A minibinder against a Methanosarcinales dinitrogenase iron-molybdenum cofactor biosynthesis domain-containing protein

Target sequence: MKIAIPSTEKGGLEDEVELHFGKAATYTIYDSETEEVEVMENTSVHVGGKGLPHELLVKAGVDVVLCSGVGQKIVDLLNKNDIDIFIGADATVQEAIDSWKAGKLYRPKSINVDKDQGLGLTQHSL

Starting binder sequence: SEAFINALKYLPIETQIELMKLVKERLKTVEDPDELKFLRDVFYAMQSNVQDDPKWDEHEKEINKVIRQFLKIIRKAEAAQ

A model of the two together, with the target as the first chain:
């Protein structure tokens, strides 16, 4: 399973989680089966880029995104492409991965349901 | 409830940032688990709204500071549960 975390210009496990998902300089991609780490430049924010990082993540074969928070437009785009997303990641990329494995991150909830059971964030469980 | 949280997105980004600060401050002292969960959900909803806002760049430094503070506070509050 490939997991992407927005990171700064450095990238990698010791880099910090970038707070704005779409404006991250890089995405750090962790493969949970091989434990390999790849740093992917976010070309969607460069001159001539489309500003749509979800397409880069789909092309990279990402299955899961971990971030601090994310706009509803991005949640919708990721879900349409079968990419799971979890919020509440903090500190380093490694700590985000550890929190996800421990079930301490949250799934975002849609807020466009009129008579749903309310906006409850639930912790991830594997 | 959900109607309250859905209405937040219609507030100007500047107003949502100030509300994020107030929620963050309340989270420092909240003891009721249901209130903690509600305040957390309210904060994350506004964090989502401001990331979609076209004026994000004008407020990026202020928003990032508030979000970093919130994440530290919520980690501590949830660890105490």
């Amino acid at each position: 399973m490939k997991i992407a975390i927005p990171s700064t210009e450095k990238g990698g496990l010791e880099d910090e989680v970038e707070l704005h998902f779409g404006k991250a300089a890089t995405y750090t991609i962790y493969d949970s089966e091989t434990e390999e780490v790849e740093v992917m430049e976010n070309t969607s924010v460069h001159v001539g880029g489309k500003g749509l990082p979800h397409e880069l993540l789909v092309k990279a074969g990402v299955d899961v995104v971990l971030c601090s928070g994310v706009g509803q437009k991005i949640v919708d785009l990721l879900n349409k492409n079968d990419i799971d997303i979890f919020i509440g990641a903090d500190a380093t990329v490694q700590e985000a991965i550890d929190s996800w494995k421990a079930g301490k991150l949250y799934r975002p909830k849609s807020i466009n349901v009129d008579k749903d059971q309310g906006l409850g964030l639930t912790q991830h469980s594997l | 409830s959900e109607a309250f949280i859905n209405a937040l997105k219609y507030l100007p980004i500047e107003t949502q940032i100030e509300l994020m600060k107030l929620v963050k401050e309340r989270l420092k002292t909240v003891e009721d688990p249901d209130e903690l969960k509600f305040l957390r959900d309210v904060f994350y909803a506004m964090q989502s709204n401001v990331q979609d806002d076209p004026k994000w760049d004008e407020h990026e430094k202020e928003i990032n500071k508030v979000i970093r503070q919130f994440l530290k506070i919520i980690r501590k509050a949830e660890a105490a549960q």

The site consisted mostly of target loops, around Leu19 to Lys23, Ser68 to Gln72, Gly88 to Asp90, and Tyr106. Together they offered exposed backbone, some hydrophobic surface and scattered charges, which the 81-residue binder met chiefly with its third and fourth helices. None of these binders was made or assayed; all structures and binding effects were computed. Every mutation below is in the binder.

When Arg68 to Ile and Leu71 to Tyr were introduced into the starting design, predicted binding declined sharply. On helix 4, Arg68 had paired with target Glu16 and rested on target Leu19, while Leu71 lay against target Asp90. The variant could not be placed reliably, so its new contacts were unknown.

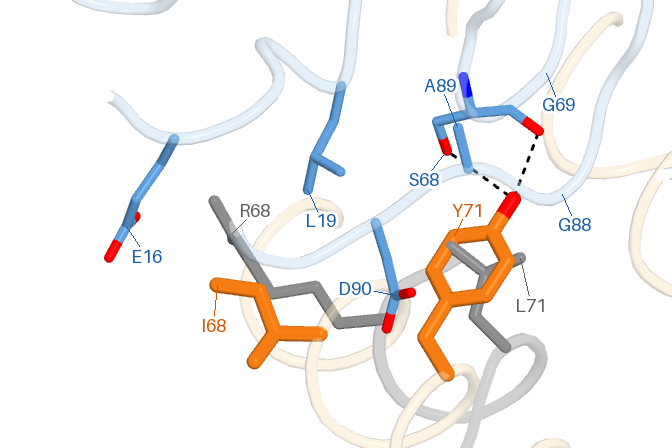
Leu71 to Tyr and Arg68 to Ile near target Glu16, Leu19 and Asp90, with old side chains gray, new ones orange and target residues blue. Dashes in these pictures mark polar contacts in a single prediction; the discussion ignores those that don't recur across predictions.

For Gln47 to Ser, Asp52 to Tyr and Asn64 to Ile, the prediction was a large loss of affinity. Gln47 had hydrogen-bonded to target Ser68 and Asp52 to the backbone of target Gln72, while Asn64 touched target Leu19. Losing those polar links may have mattered, but again no dependable arrangement emerged.

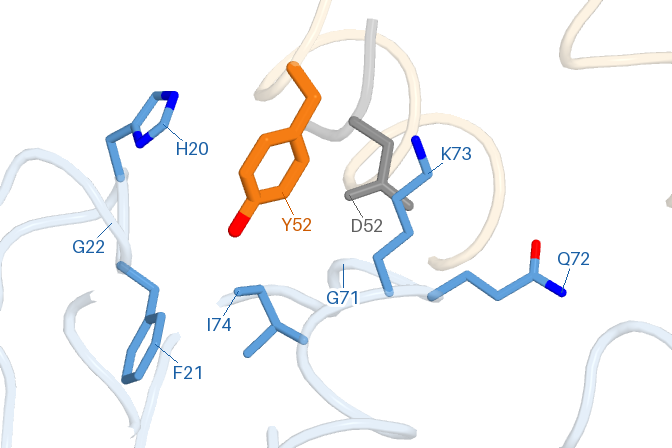
Asp52 to Tyr beside target Gly71, Gln72 and Lys73.

With Asp57 to Thr and Arg75 to Tyr, affinity was expected to fall steeply. Their respective salt bridges, to target Lys23 and Asp90, vanished: the threonine only brushed the lysine, and the tyrosine found no lasting partner. Binder Gln51 also lost its bond to the target's Gly69 backbone. These charge pairs probably helped secure helix 4.

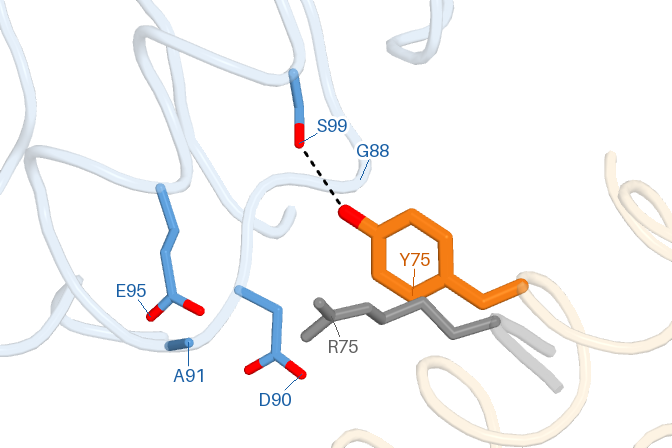
Arg75 to Tyr near target Gly88, Asp90 and Glu95.

Relative to the start, Ser48 to Gly with Ile74 to Leu strengthened the modelled association, and both were kept. Glycine gave up the serine's hydrogen bonds to the target backbone at Val70 and Gln72, and neither residue at position 74 made a stable contact. Binder Gln51, however, gained a bond to the backbone of target Phe21, so perhaps helix 3 settled more favorably.

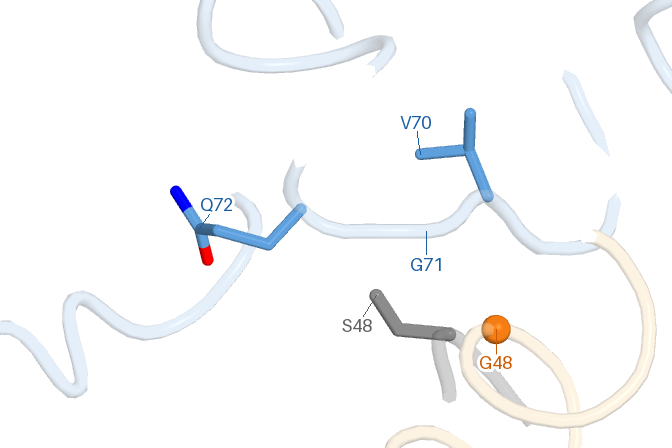
Ser48 to Gly beside target Val70, Gly71 and Gln72.

Against this new best design, Gly48 to Ser, Asn64 to Arg and Leu71 to Met were predicted to give a better binder, and all were carried forward. Ser48 recovered its backbone bonds, and Met71 stayed against target Asp90. Position 64, previously touching target Leu19, now formed a salt bridge with target Glu18, although binder Arg68 lost its own with target Glu16. Arginine's reach and charge plausibly helped, but its share was not isolated.

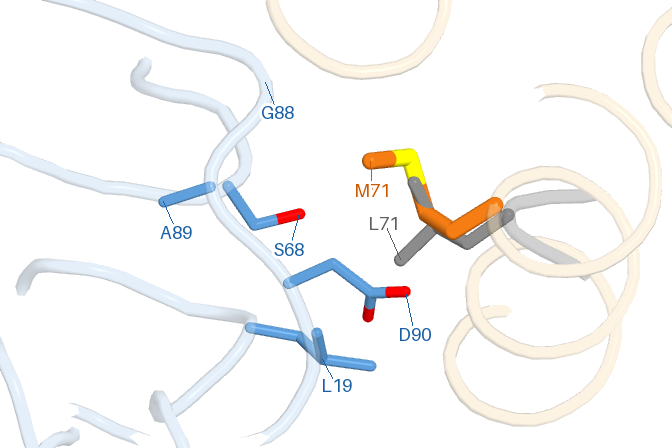
Leu71 to Met near target Gly88 and Asp90.

The next step modelled Ala3 to Glu, Lys37 to Ile and Glu78 to Ala, which appeared to impair binding. Ala3 and Lys37 had only grazed the target, and none of the replacements engaged it. The likelier cost was at target Tyr106, which lost its hydrogen bonds from binder Glu78 and Arg40.

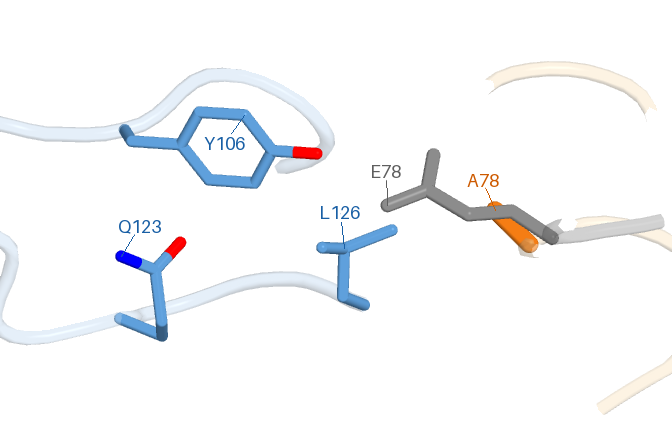
Glu78 to Ala beside target Tyr106.

When Lys9 to Val and Met71 to Lys entered the best design so far, computed binding dropped heavily. Val9 found a new contact with target Ile111's neighborhood at Val113, and Lys71 lay against target Asp90 as methionine had, without forming a salt bridge. The binder moved, and its Arg40 lost the bond to target Tyr106. Lysine may have paid for shedding water without earning a charge pair.

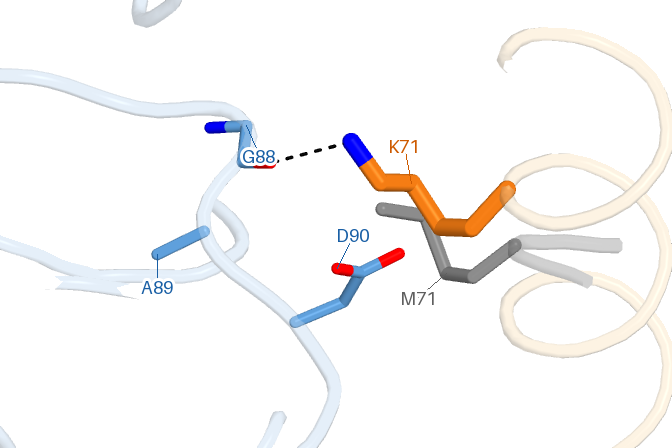
Met71 to Lys beside target Gly88, Ala89 and Asp90.

For Tyr44 to Trp, Ser48 to Leu and Trp56 to Gln, the predicted outcome was a severe loss of affinity. Tyr44 had covered target Ile87, Gly88, Tyr106 and Leu121, Ser48 had bonded to the target backbone, and Trp56 had leaned on target His20 and Lys23. No trustworthy complex resulted, so crowding at 44 and 48 and lost aromatic surface at 56 were only possible explanations.

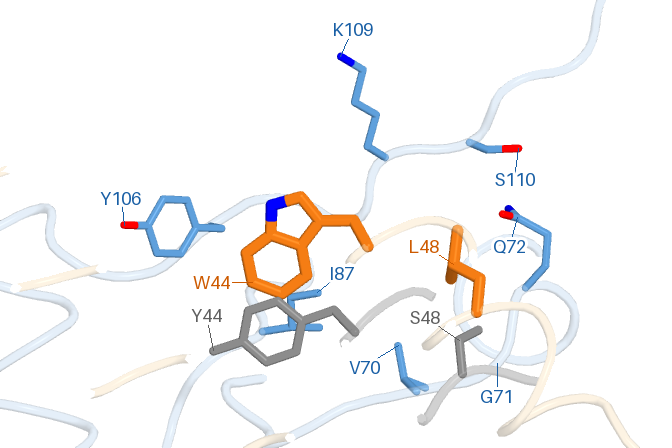
Tyr44 to Trp and Ser48 to Leu near target Val70, Gln72, Ile87 and Tyr106.

With Tyr44 to Phe and Ser48 to Gly, affinity was expected to rise, and this became the best design so far. Phe44 kept target Ile87, Gly88 and Tyr106, suggesting that the ring sufficed without its hydroxyl. Gly48 again surrendered the serine's bonds. Meanwhile binder Asp41 paired with target Lys109, and the backbone of binder Gln51 regained a bond to target His20. Either mutation could have driven the gain.

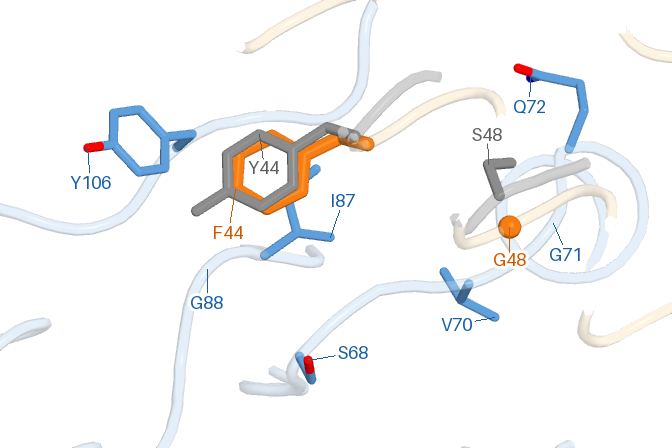
Tyr44 to Phe and Ser48 to Gly near target Val70, Gly71, Ile87 and Tyr106.

Relative to that design, Asn6 to Glu with Met71 to Phe hardly altered the predicted association and was not kept. Phe71 added target Ser68 to the methionine's contacts with target Gly88 and Asp90. However, position 6 let go of target Ile111, and binder Leu74 of target Tyr106, so the changes may have cancelled.

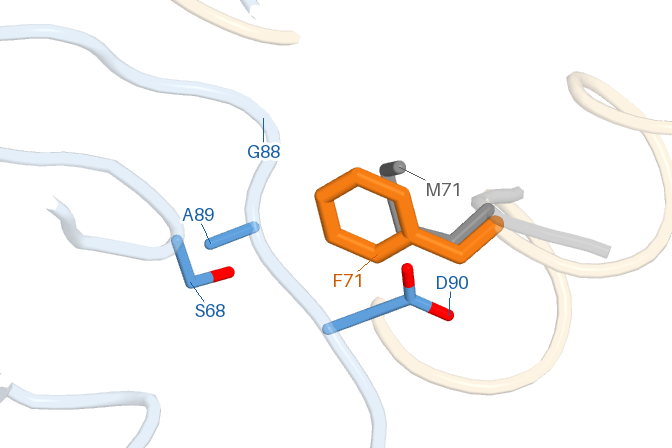
Met71 to Phe near target Ser68, Gly88 and Asp90.

Gln47 to Lys and Arg64 to Glu were predicted to leave a far poorer binder. Lys47 traded the bond to target Ser68 for one to the backbone of target Leu19, and Glu64 faced target Glu18 with a like charge in place of a salt bridge. The binder shifted, and its Gln51 lost its bonds to the target backbone. Repulsion and disruption of that network probably both contributed.

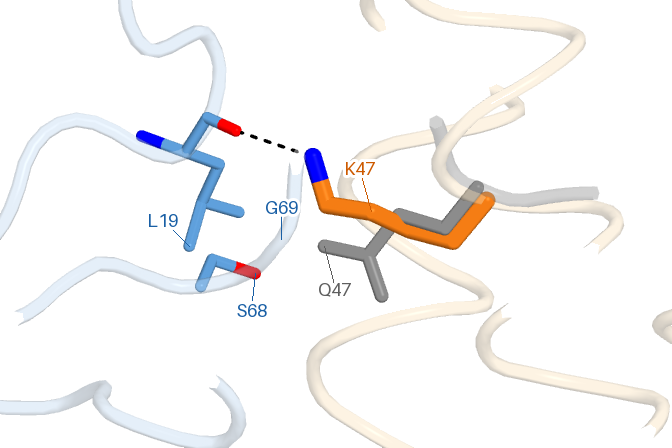
Gln47 to Lys among target Leu19, Ser68 and Gly69.

Modelled next, Asp52 to Thr and Arg68 to Val appeared to leave binding about the same, and neither was retained. Position 52 only skimmed target Gly71 before and after, while valine reached target Leu19 less well than arginine had. Both positions seemed peripheral in this design.

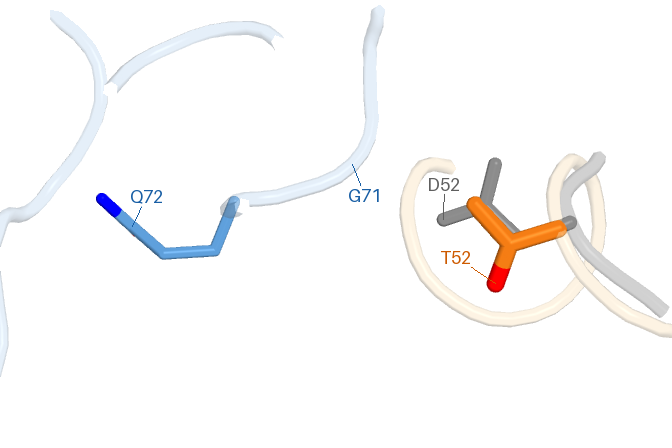
Asp52 to Thr beside target Gly71 and Gln72.

When Arg40 to Gly, Gln47 to Val and Arg64 to Gln were introduced, predicted binding declined. Gly40 lost target Tyr106, Val47 still touched target Gly69 but could not bond to target Ser68, and Gln64 kept target Leu19 without the salt bridge to target Glu18. The binder also moved. Simple contact apparently could not replace the polar pairings.

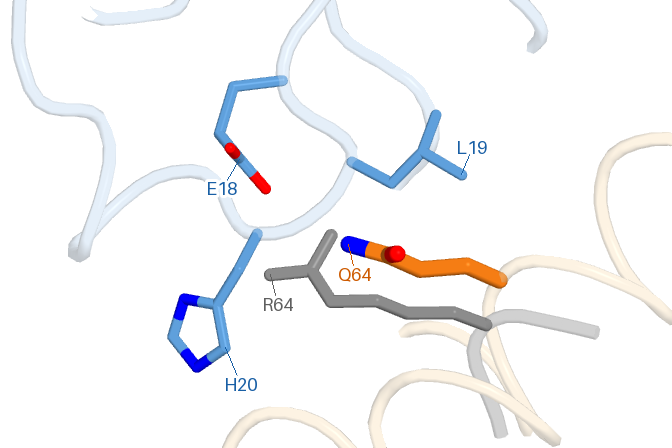
Arg64 to Gln beside target Glu18, Leu19 and His20.

For Gln51 to Asn and Met71 to Lys, the computed outcome was a loss of affinity. Asn51 stayed against target His20 but no longer bonded to the target backbone at Leu19, Phe21 and Gly69, presumably because it was one methylene too short. Lys71 kept target Asp90 but lost target Gly88, and the binder changed position, so either mutation could have been costly.

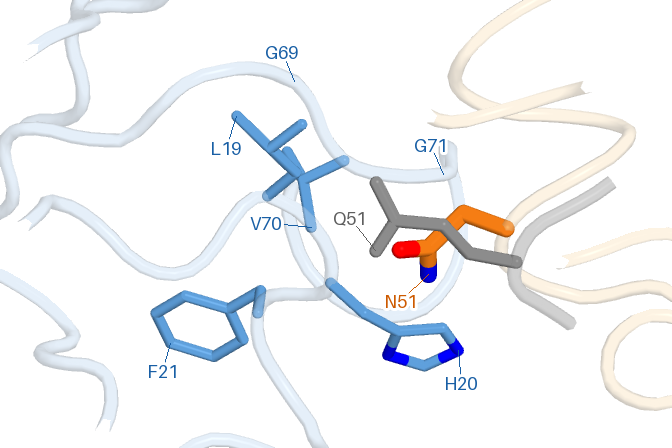
Gln51 to Asn among target Leu19, His20, Phe21 and Gly69.

With Arg40 to Tyr and Gly48 to Tyr, affinity was expected to decrease greatly. Tyr40 preserved contact with target Tyr106, and Tyr48 pressed against target Val70 and Gly71, which glycine had only grazed. That bulk probably displaced helix 3: the binder shifted, its Phe44 left target Tyr106, and its Gln51 lost the bond to target Phe21.

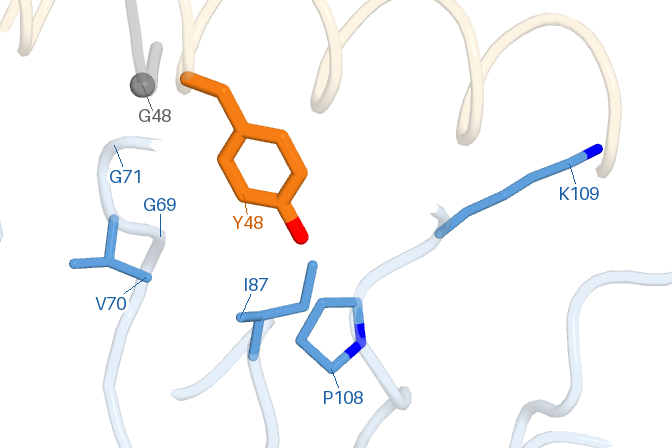
Gly48 to Tyr beside target Val70 and Gly71.

Relative to the best design so far, Gly48 to Gln with Arg68 to His weakened the predicted association. Gln48 added hydrogen bonds to target Gln72 and the backbone of target Val70, while His68 lost the arginine's contact with target Leu19. The contacts did not readily explain this loss.

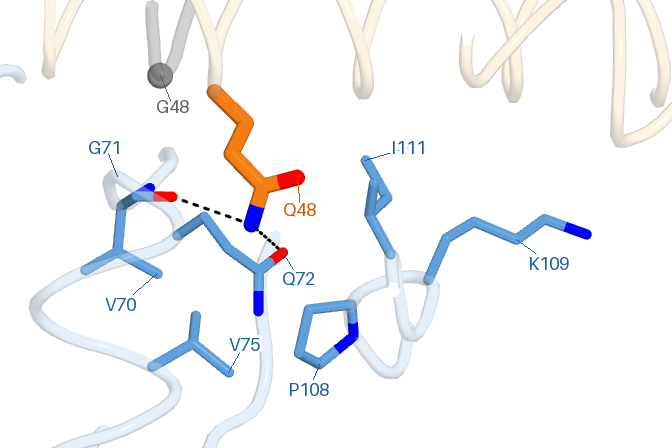
Gly48 to Gln beside target Val70, Gly71 and Gln72.

Asp41 to His and Asp52 to Ser were predicted to leave binding essentially unchanged, and were not adopted. His41 still touched target Lys109 without the salt bridge, and position 52 remained marginal. The binder shifted, taking its Lys37 away from the like charge of target Lys109, which may have compensated.

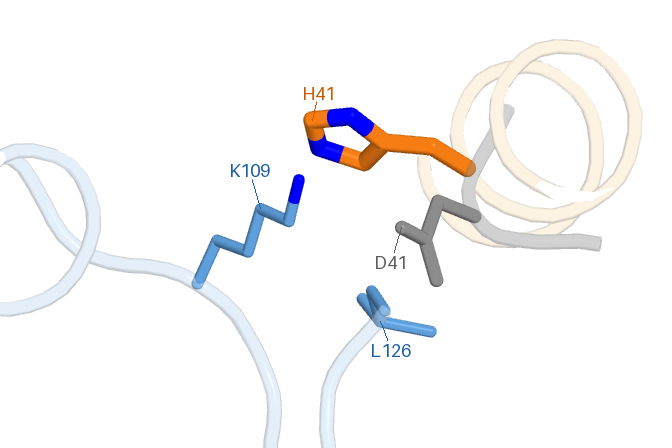
Asp41 to His near target Lys109 and Leu126.

The best design overall carried Tyr44 to Phe, Ser48 to Gly, Asn64 to Arg, Leu71 to Met and Ile74 to Leu, and was predicted to bind far better than the start, with a confidently modelled interface.

Its sequence: SEAFINALKYLPIETQIELMKLVKERLKTVEDPDELKFLRDVFFAMQGNVQDDPKWDEHEKEIRKVIRQFMKILRKAEAAQ

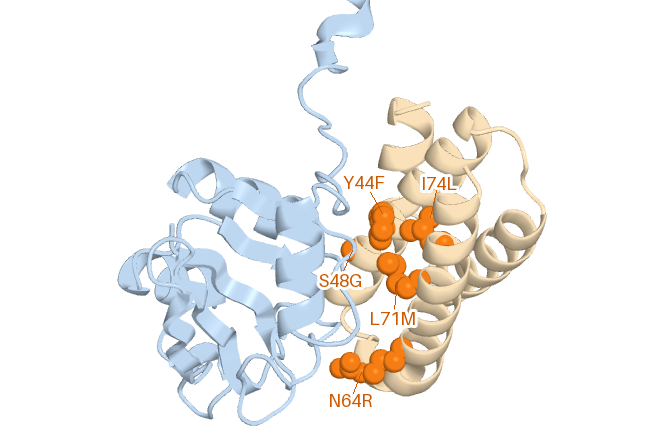
The whole final complex, with the target pale blue, the binder pale orange and side chains that differ from the start as orange spheres.

Since mutations always came in groups, the preferences at single positions are inferences. On helix 3, the predictions favored glutamine at 51 to reach the target's loop backbones, glutamine at 47 to bond to target Ser68, and phenylalanine at 44 over target Ile87, Gly88 and Tyr106. Position 48 did best when small, as glycine or serine. On helix 4, they favored complementary charges, with Asp57, Arg64 and Arg75 facing target Lys23, Glu18 and Asp90 respectively. They also favored keeping Trp56 against target His20, Glu78 bonded to target Tyr106, and a nonpolar methionine or phenylalanine at 71. Binder positions 41, 52 and 68 tolerated some substitutions. The predictions argued against bulk at 48, a shorter side chain at 51, lysine at 47 or 71, and an acid opposite target Glu18.